Substitutions in a minibinder against a Bacillota molybdopterin molybdenumtransferase

The binder covers a patch of molybdopterin molybdenumtransferase from Bacillota made up of a β-strand and the helices and loops around it, where charged side chains mix with tyrosines and aliphatic residues. All structures and binding effects described here are computed, not measured.

Target sequence: MRVVRTNQAVGMVLGHDITEIVPNVFKGVAFKKGHVIKEEDVERLLRIGKEHVYVFQLKPDELHEDDAAIQLGELACGEGVYFTEPSEGKINIVAKHRGLLKINKELLEEINDLGEICLATIHGNRRIDKDGLIGGCRVIPLTIPKQKISEAKAILKDAKPMIEVKSFKPLKTAIIVTGSEVYKGRIEDKFGPVVEKKIEAYDSDVIYKTIVPDELDRIKETVLRCKDKGAELIIVTGGMSVDPDDKTPGAIKAAGAEIISYGTPVLPGAMLLVGYIEGIPIFGLPGCVMFSHTTAFDILLPRVFAGERIVRRDITRMGYGGQCLKCQSCSFPDCHFGKC

Starting minibinder sequence: NSEWQTVTFQLDSDGDDTYELEVDDYFYEWFKFKSGDNTYKVTIQLNEDGELKIIFDKNGEKVDEYKKKIDPGSYKVKVLRKGNKVIVKIKKI

Here is the predicted structure of the unmutated complex.
Amino acid sequence: MRVVRTNQAVGMVLGHDITEIVPNVFKGVAFKKGHVIKEEDVERLLRIGKEHVYVFQLKPDELHEDDAAIQLGELACGEGVYFTEPSEGKINIVAKHRGLLKINKELLEEINDLGEICLATIHGNRRIDKDGLIGGCRVIPLTIPKQKISEAKAILKDAKPMIEVKSFKPLKTAIIVTGSEVYKGRIEDKFGPVVEKKIEAYDSDVIYKTIVPDELDRIKETVLRCKDKGAELIIVTGGMSVDPDDKTPGAIKAAGAEIISYGTPVLPGAMLLVGYIEGIPIFGLPGCVMFSHTTAFDILLPRVFAGERIVRRDITRMGYGGQCLKCQSCSFPDCHFGKC
Amino acid sequence: NSEWQTVTFQLDSDGDDTYELEVDDYFYEWFKFKSGDNTYKVTIQLNEDGELKIIFDKNGEKVDEYKKKIDPGSYKVKVLRKGNKVIVKIKKI
């Protein structure tokens, strides 16, 4: 990049944005970096006070950093994702709407391995809000060969989107609270309200809640009743330990559920049960859900609301990053917890 | 020779729904439903002190309730929506 007199810059490429400031009227970009200077532009540049400009010759087989970033953004952004106008060669990748963030880590690594490309993201498999920052993209040099971007295109040609946000779908939810003392009315149910708030955070309704004693047949019958009454998500709280009086895992199995996992490599939340009964997701929640702000349940819940079927590999992967640090002020999902 | 005991609550609009359950000893149930622009909840409980409560909430606030002391035992409970009413029927079995 070199400095030339404005009247000698025709046909050259601007190396920086040029801002026009009219005192007490406005401030805005008059010419963007990457603009090819034309004869008619010279008068306006001089009126702005630009006697000299920073320019360079862009080779025909090269892209300016801004244009490279735009092309990379178009390649990386799938459904539910957009990117910003470049600023000094960088774009931001942003969520269009609330949902489950999905990122293809293998494609991300392949694109970055091309060299001179920087595509950086947050972790996927988490809830993200509208306008939430997902990542950024730029190239390292001021100009990059067009062939490098073509190589990136070839990697992504037939692949699924590298970055997408899947919308949440409301699920009619039933909650079964277990516990003989709560059932008898001797103590207040504290489990149900905690779960209800977590479900409502996904714009979903809890349409039915019941309290049952710690008895296998009663829990089983109640699970089946929730299914028959049109529940699309069933949550059974309590009774999840190996204690002989804890009947919930056995009752869920006896109701005919396919158990994906009883136990997760996540702390807190290790005793979580995940399963399906005739395609309806069902969770057995351990007591830590009442006391910990975030558990294995919170890690999996957004995937269920995004319509993803949980498989065993999804659970086993959670061990890497599965230890909550019990931060003084919880910022989940803006932390490492539950990201593999 | 047992007879149904009936409790009725008013709604803002018409609809039909039917729920039936059989309960034993102590119980706690609630159902949520929408009628017009409003969300209603009917809570039915019997605690160990023999206090039967039927609580009717509109948009998260209690607007009516029914209390009666009864014996613990096996009960058949029906919750019916007929027109602009919610009807709760309770019978000892």

Substitutions are always in the 93-residue binder, and every residue numbered above 93 belongs to the target. Each variant is built on, and compared with, the best design so far.

The first variant carries W30E, in binder strand 3. The starting design cannot be placed reliably on the target, so W30 has no assignable contacts. The substitution is computed to be favorable and is kept. E30 pairs its backbone with target K209, lies against that lysine and forms a salt bridge with it. This attraction probably helps align the two strands, despite the like charge of nearby E196.

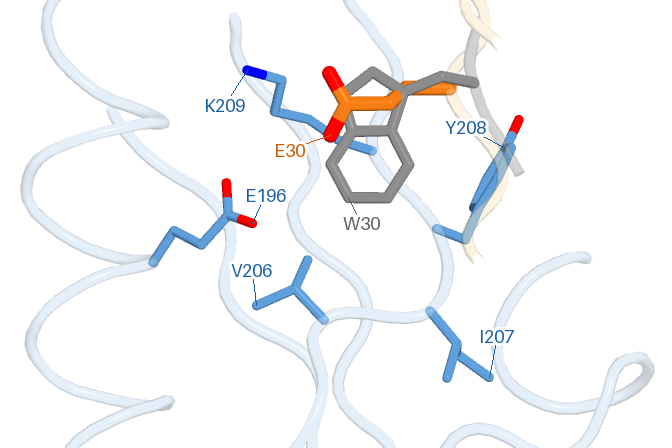
W30E beside target E196 and V206 to K209, with the old side chain gray, the new one orange and target residues blue. Here and below, any dashes link polar atoms that lie close in one sampled model; the text counts only contacts that most of the models share.

Q5L+D24G alters Q5 in strand 1, which has no persistent target contact, and loop residue D24, which grazes Y183. The pair is computed to be favorable and carries forward. L5 makes no lasting contact either, while G24 lightly touches Y183 and R218. Glycine may let the loop bend more easily, but neither substitution can be credited alone.

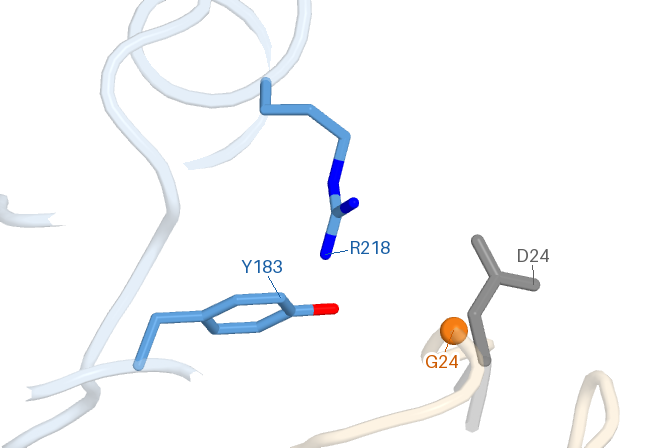
D24G with target Y183 and R218.

Y28L replaces a strand 3 tyrosine that rests against K209 and I211 and makes backbone hydrogen bonds to T210 and I211. The computed effect is strongly unfavorable, so Y28 stays. Leucine retains the pairing and packing with I211 but loses the K209 and T210 contacts. The aromatic ring seems to span a stretch of the target strand that the shorter leucine cannot.

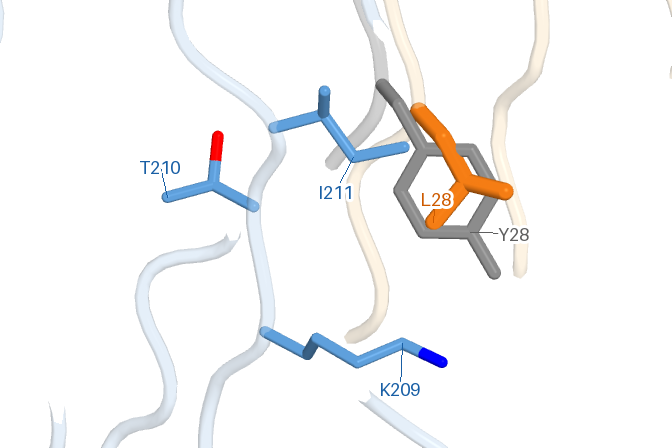
Y28L with target K209, T210 and I211.

Farther along strand 3, K32W changes a lysine that forms salt bridges with E196 and E200 and pairs its backbone with I207. This variant is computed to be unfavorable and is dropped. Tryptophan lies against E196 and V206 to K209, but the salt bridges and backbone bond disappear, and binder Y28 loses its packing against K209. Broader packing apparently does not replace a positive charge beside these glutamates.

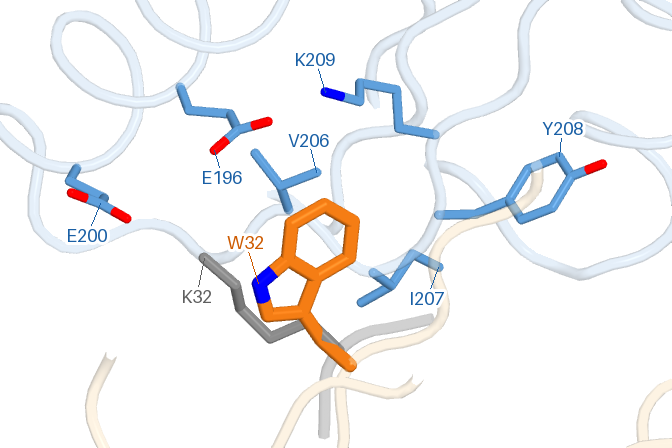
K32W with target E196, E200 and V206 to K209.

E29F removes a strand 3 glutamate that hydrogen-bonds to Y208 and T210 and leans on Y208. It is computed to be unfavorable, and E29 is retained. Phenylalanine touches both target residues without hydrogen bonding, which suggests that their hydroxyl groups are better served by an acceptor than by a nonpolar ring.

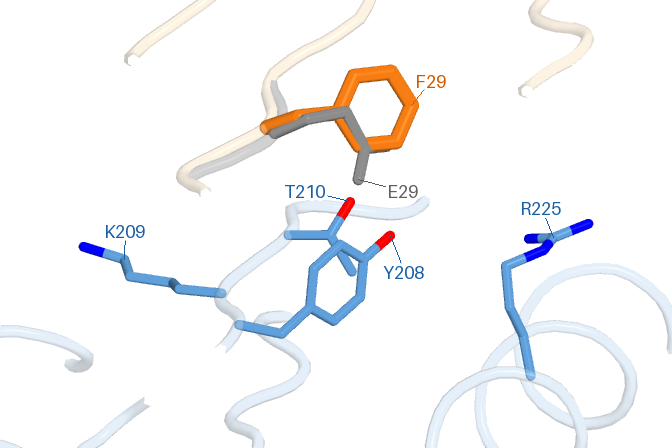
E29F with target Y208, K209, T210 and R225.

Y28I+E29D changes both the tyrosine contacting K209 to I211 and the glutamate bonded to Y208 and T210. Computed to be strongly unfavorable, the pair is discarded. The model no longer settles on a reliable binding arrangement. Isoleucine lacks the ring and aspartate has less reach than glutamate, so either or both could be responsible.

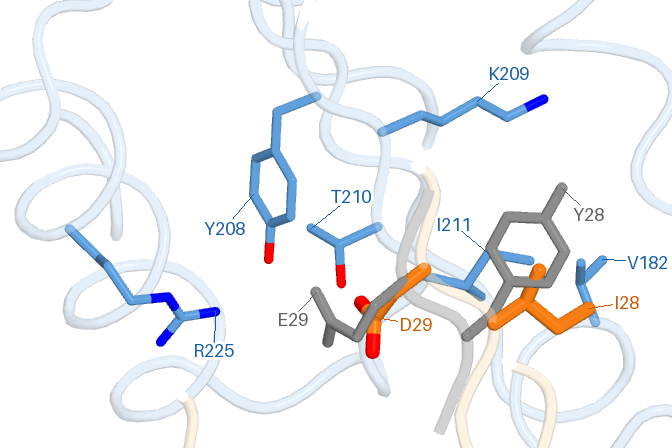
Y28I+E29D laid onto the earlier design's pose, with target V182, Y208 to I211 and R225.

E29R puts arginine in place of the same glutamate, the hydrogen-bond partner of Y208 and T210. The substitution is computed to be highly unfavorable and is not kept. Again the binder has no dependable placement. Arginine cannot accept hydrogen bonds as a carboxylate does, and it may be repelled by nearby target R225.

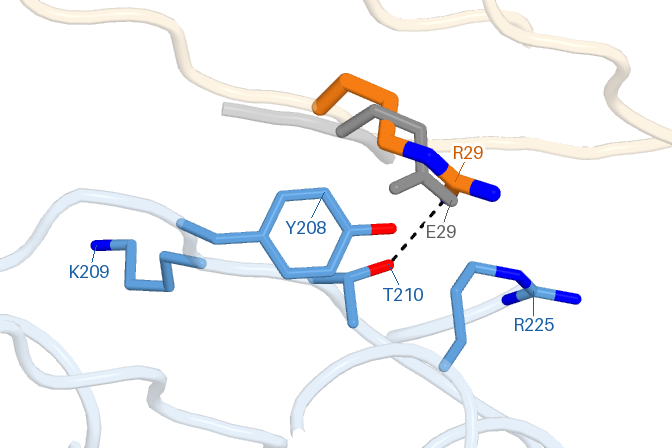
E29R with target Y208, K209, T210 and R225.

N47A shortens a loop residue that only brushes K184. The change is computed to be favorable and joins the best design so far. A47 makes glancing contact with K184 and G185. A small side chain may let the loop sit more comfortably, although such faint contacts explain little.

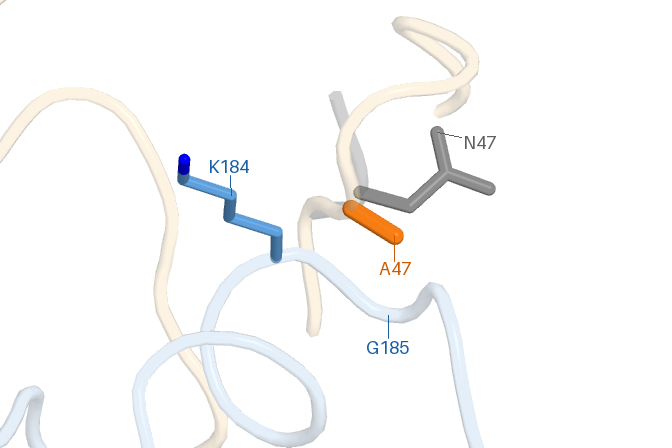
N47A with target K184 and G185.

D64A+P72I alters strand 6 and a loop, at positions without stable target contacts. The computed effect is essentially neutral, and the pair is not adopted. Neither new residue engages the target, consistent with both lying outside the interface.

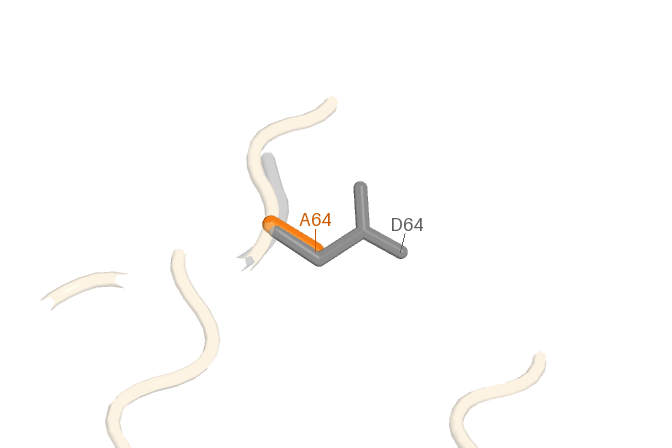
D64A, with no target residue close enough to draw.

In Y19V+G24L+F27M, the outgoing Y19 of strand 2 hydrogen-bonds to Y208 and R225 and packs against both, as well as K229. G24 skims Y183 and R218, and F27 skims Y183. The combination is computed to be strongly unfavorable and is set aside. V19 and M27 hold no lasting contacts, and L24 only grazes R218. Binder E48 also loses its backbone bond to K184 and its packing against R186. Losing the ring at position 19 is a plausible cause, but the other substitutions may contribute.

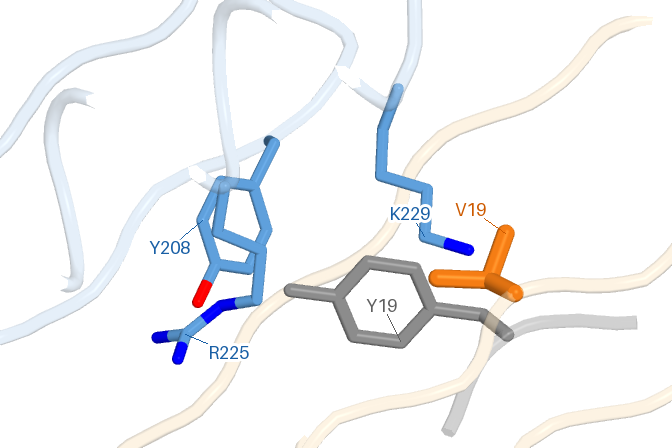
Y19V with target Y208, R225 and K229.

D57Y+V86L+I93L changes strand 5, strand 8 and the C-terminal residue, at sites that do not steadily touch the target. Together they are computed to be favorable, and all are kept. The new residues also lack steady contacts, so the interface does not explain the gain. An effect on the binder's own fold is possible.

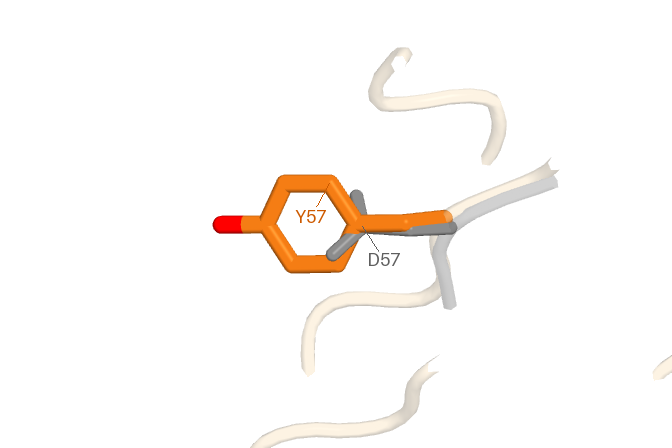
D57Y, with no target residue close enough to draw.

G24D+A47N restores the starting residues where G24 lightly touches Y183 and R218, and A47 lightly touches K184 and G185. The reversal is computed to be strongly unfavorable, so G24 and A47 remain. D24 gains a backbone hydrogen bond to Y183 and N47 keeps the faint contacts of alanine, which leaves the loss unexplained. Taken with the earlier variants, it suggests that these loops prefer small residues, perhaps for conformational reasons.

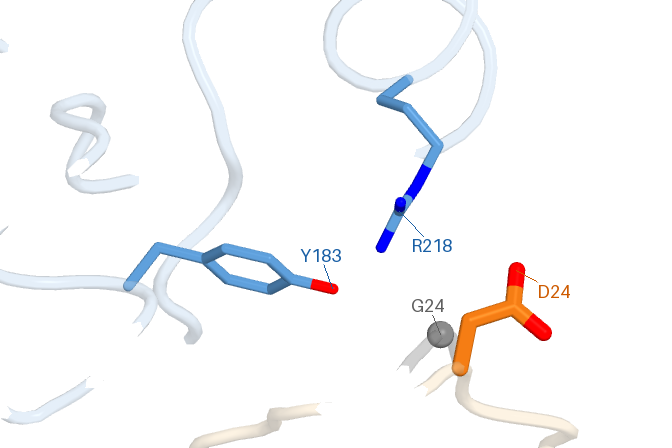
G24D with target Y183 and R218.

L21W+A47E replaces a strand 2 leucine lying against R225 and the alanine beside K184 and G185. This pair is computed to be unfavorable by a wide margin and is rejected. W21 still meets R225, and E47 presses against G185. Tryptophan may be too bulky, or glutamate may crowd the loop next to the acidic binder E48, but the effects cannot be separated.

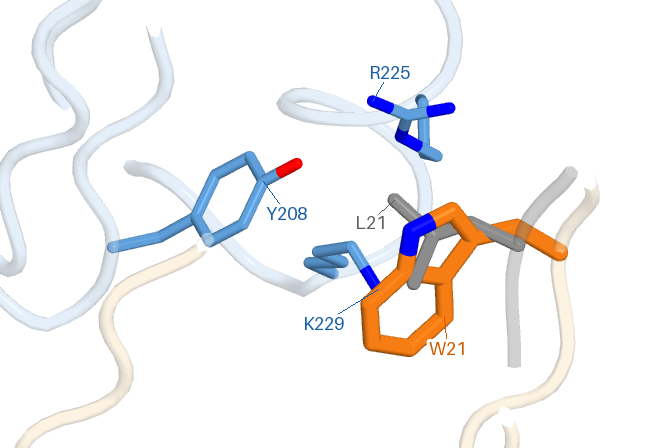
L21W with target Y208, R225 and K229.

L21F changes only the leucine that rests on R225. It is computed to make little difference, and L21 stays. Phenylalanine preserves the packing, and binder E29 gains a salt bridge to R225 without a net predicted benefit. Either nonpolar side chain appears to cover the arginine adequately.

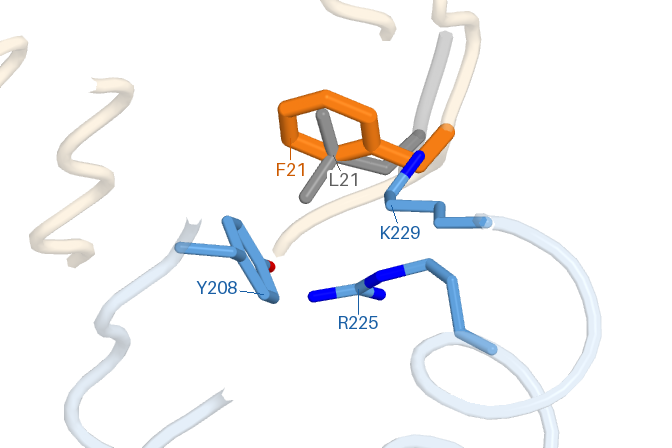
L21F with target Y208, R225 and K229.

Y19F+L21F again replaces the leucine against R225, along with Y19, which in the best design so far contacts only K229. The computed outcome is about neutral, and neither substitution is taken up. F19 lies against K229 and F21 against R225. The hydroxyl of Y19 therefore seems dispensable in this setting when the ring is retained.

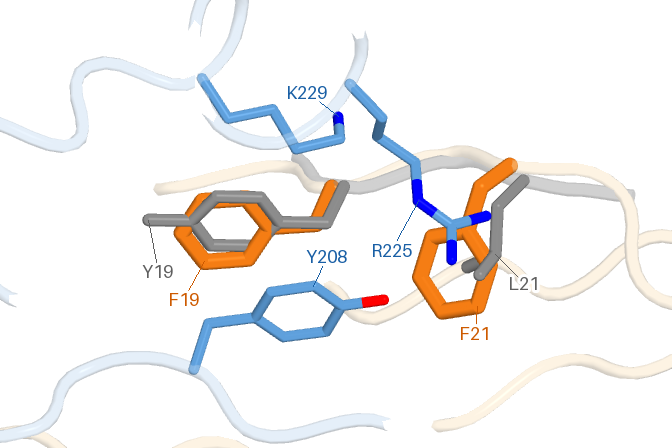
Y19F+L21F with target Y208, R225 and K229.

The best design overall carries Q5L+D24G+W30E+N47A+D57Y+V86L+I93L. It is computed to be far more favorable than the starting design, and its interface is predicted with confidence.

Final sequence: NSEWLTVTFQLDSDGDDTYELEVGDYFYEEFKFKSGDNTYKVTIQLAEDGELKIIFYKNGEKVDEYKKKIDPGSYKVKVLRKGNKLIVKIKKL

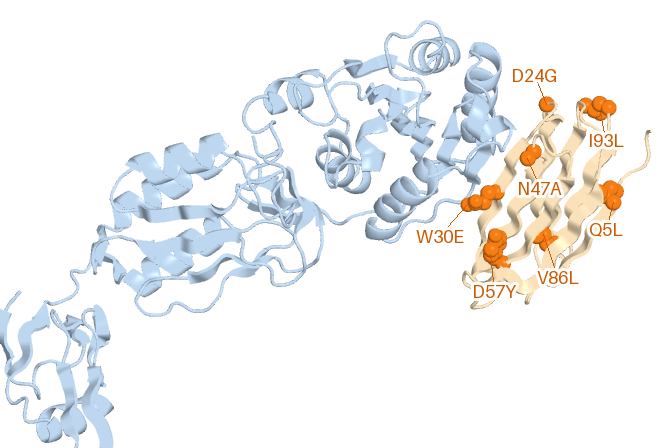
The final complex, with the target pale blue, the binder pale orange and side chains that differ from the start as orange spheres.

For this target, the predictions favor a binder strand that pairs with the backbone of target I207 to I211 and matches the side chains along it. That means an aromatic ring at position 28 over K209 and I211, a glutamate at 29 to hydrogen-bond with Y208 and T210, a glutamate at 30 opposite K209, and a lysine at 32 toward E196 and E200. Beside this strand, tyrosine or phenylalanine at 19 covers K229, and leucine or phenylalanine at 21 covers R225. Binder F31 against Y208, Y26 against Y183 and K184, and E48 with K184 and R186 complete the modelled interface, although these positions are never varied.

The predictions also favor small residues at loop positions 24 and 47, with the evidence for 24 coming only from combined substitutions. They argue against an aliphatic residue at 28, a positive charge at 29, and trading the polar contacts at 29 or 32 for aromatic bulk.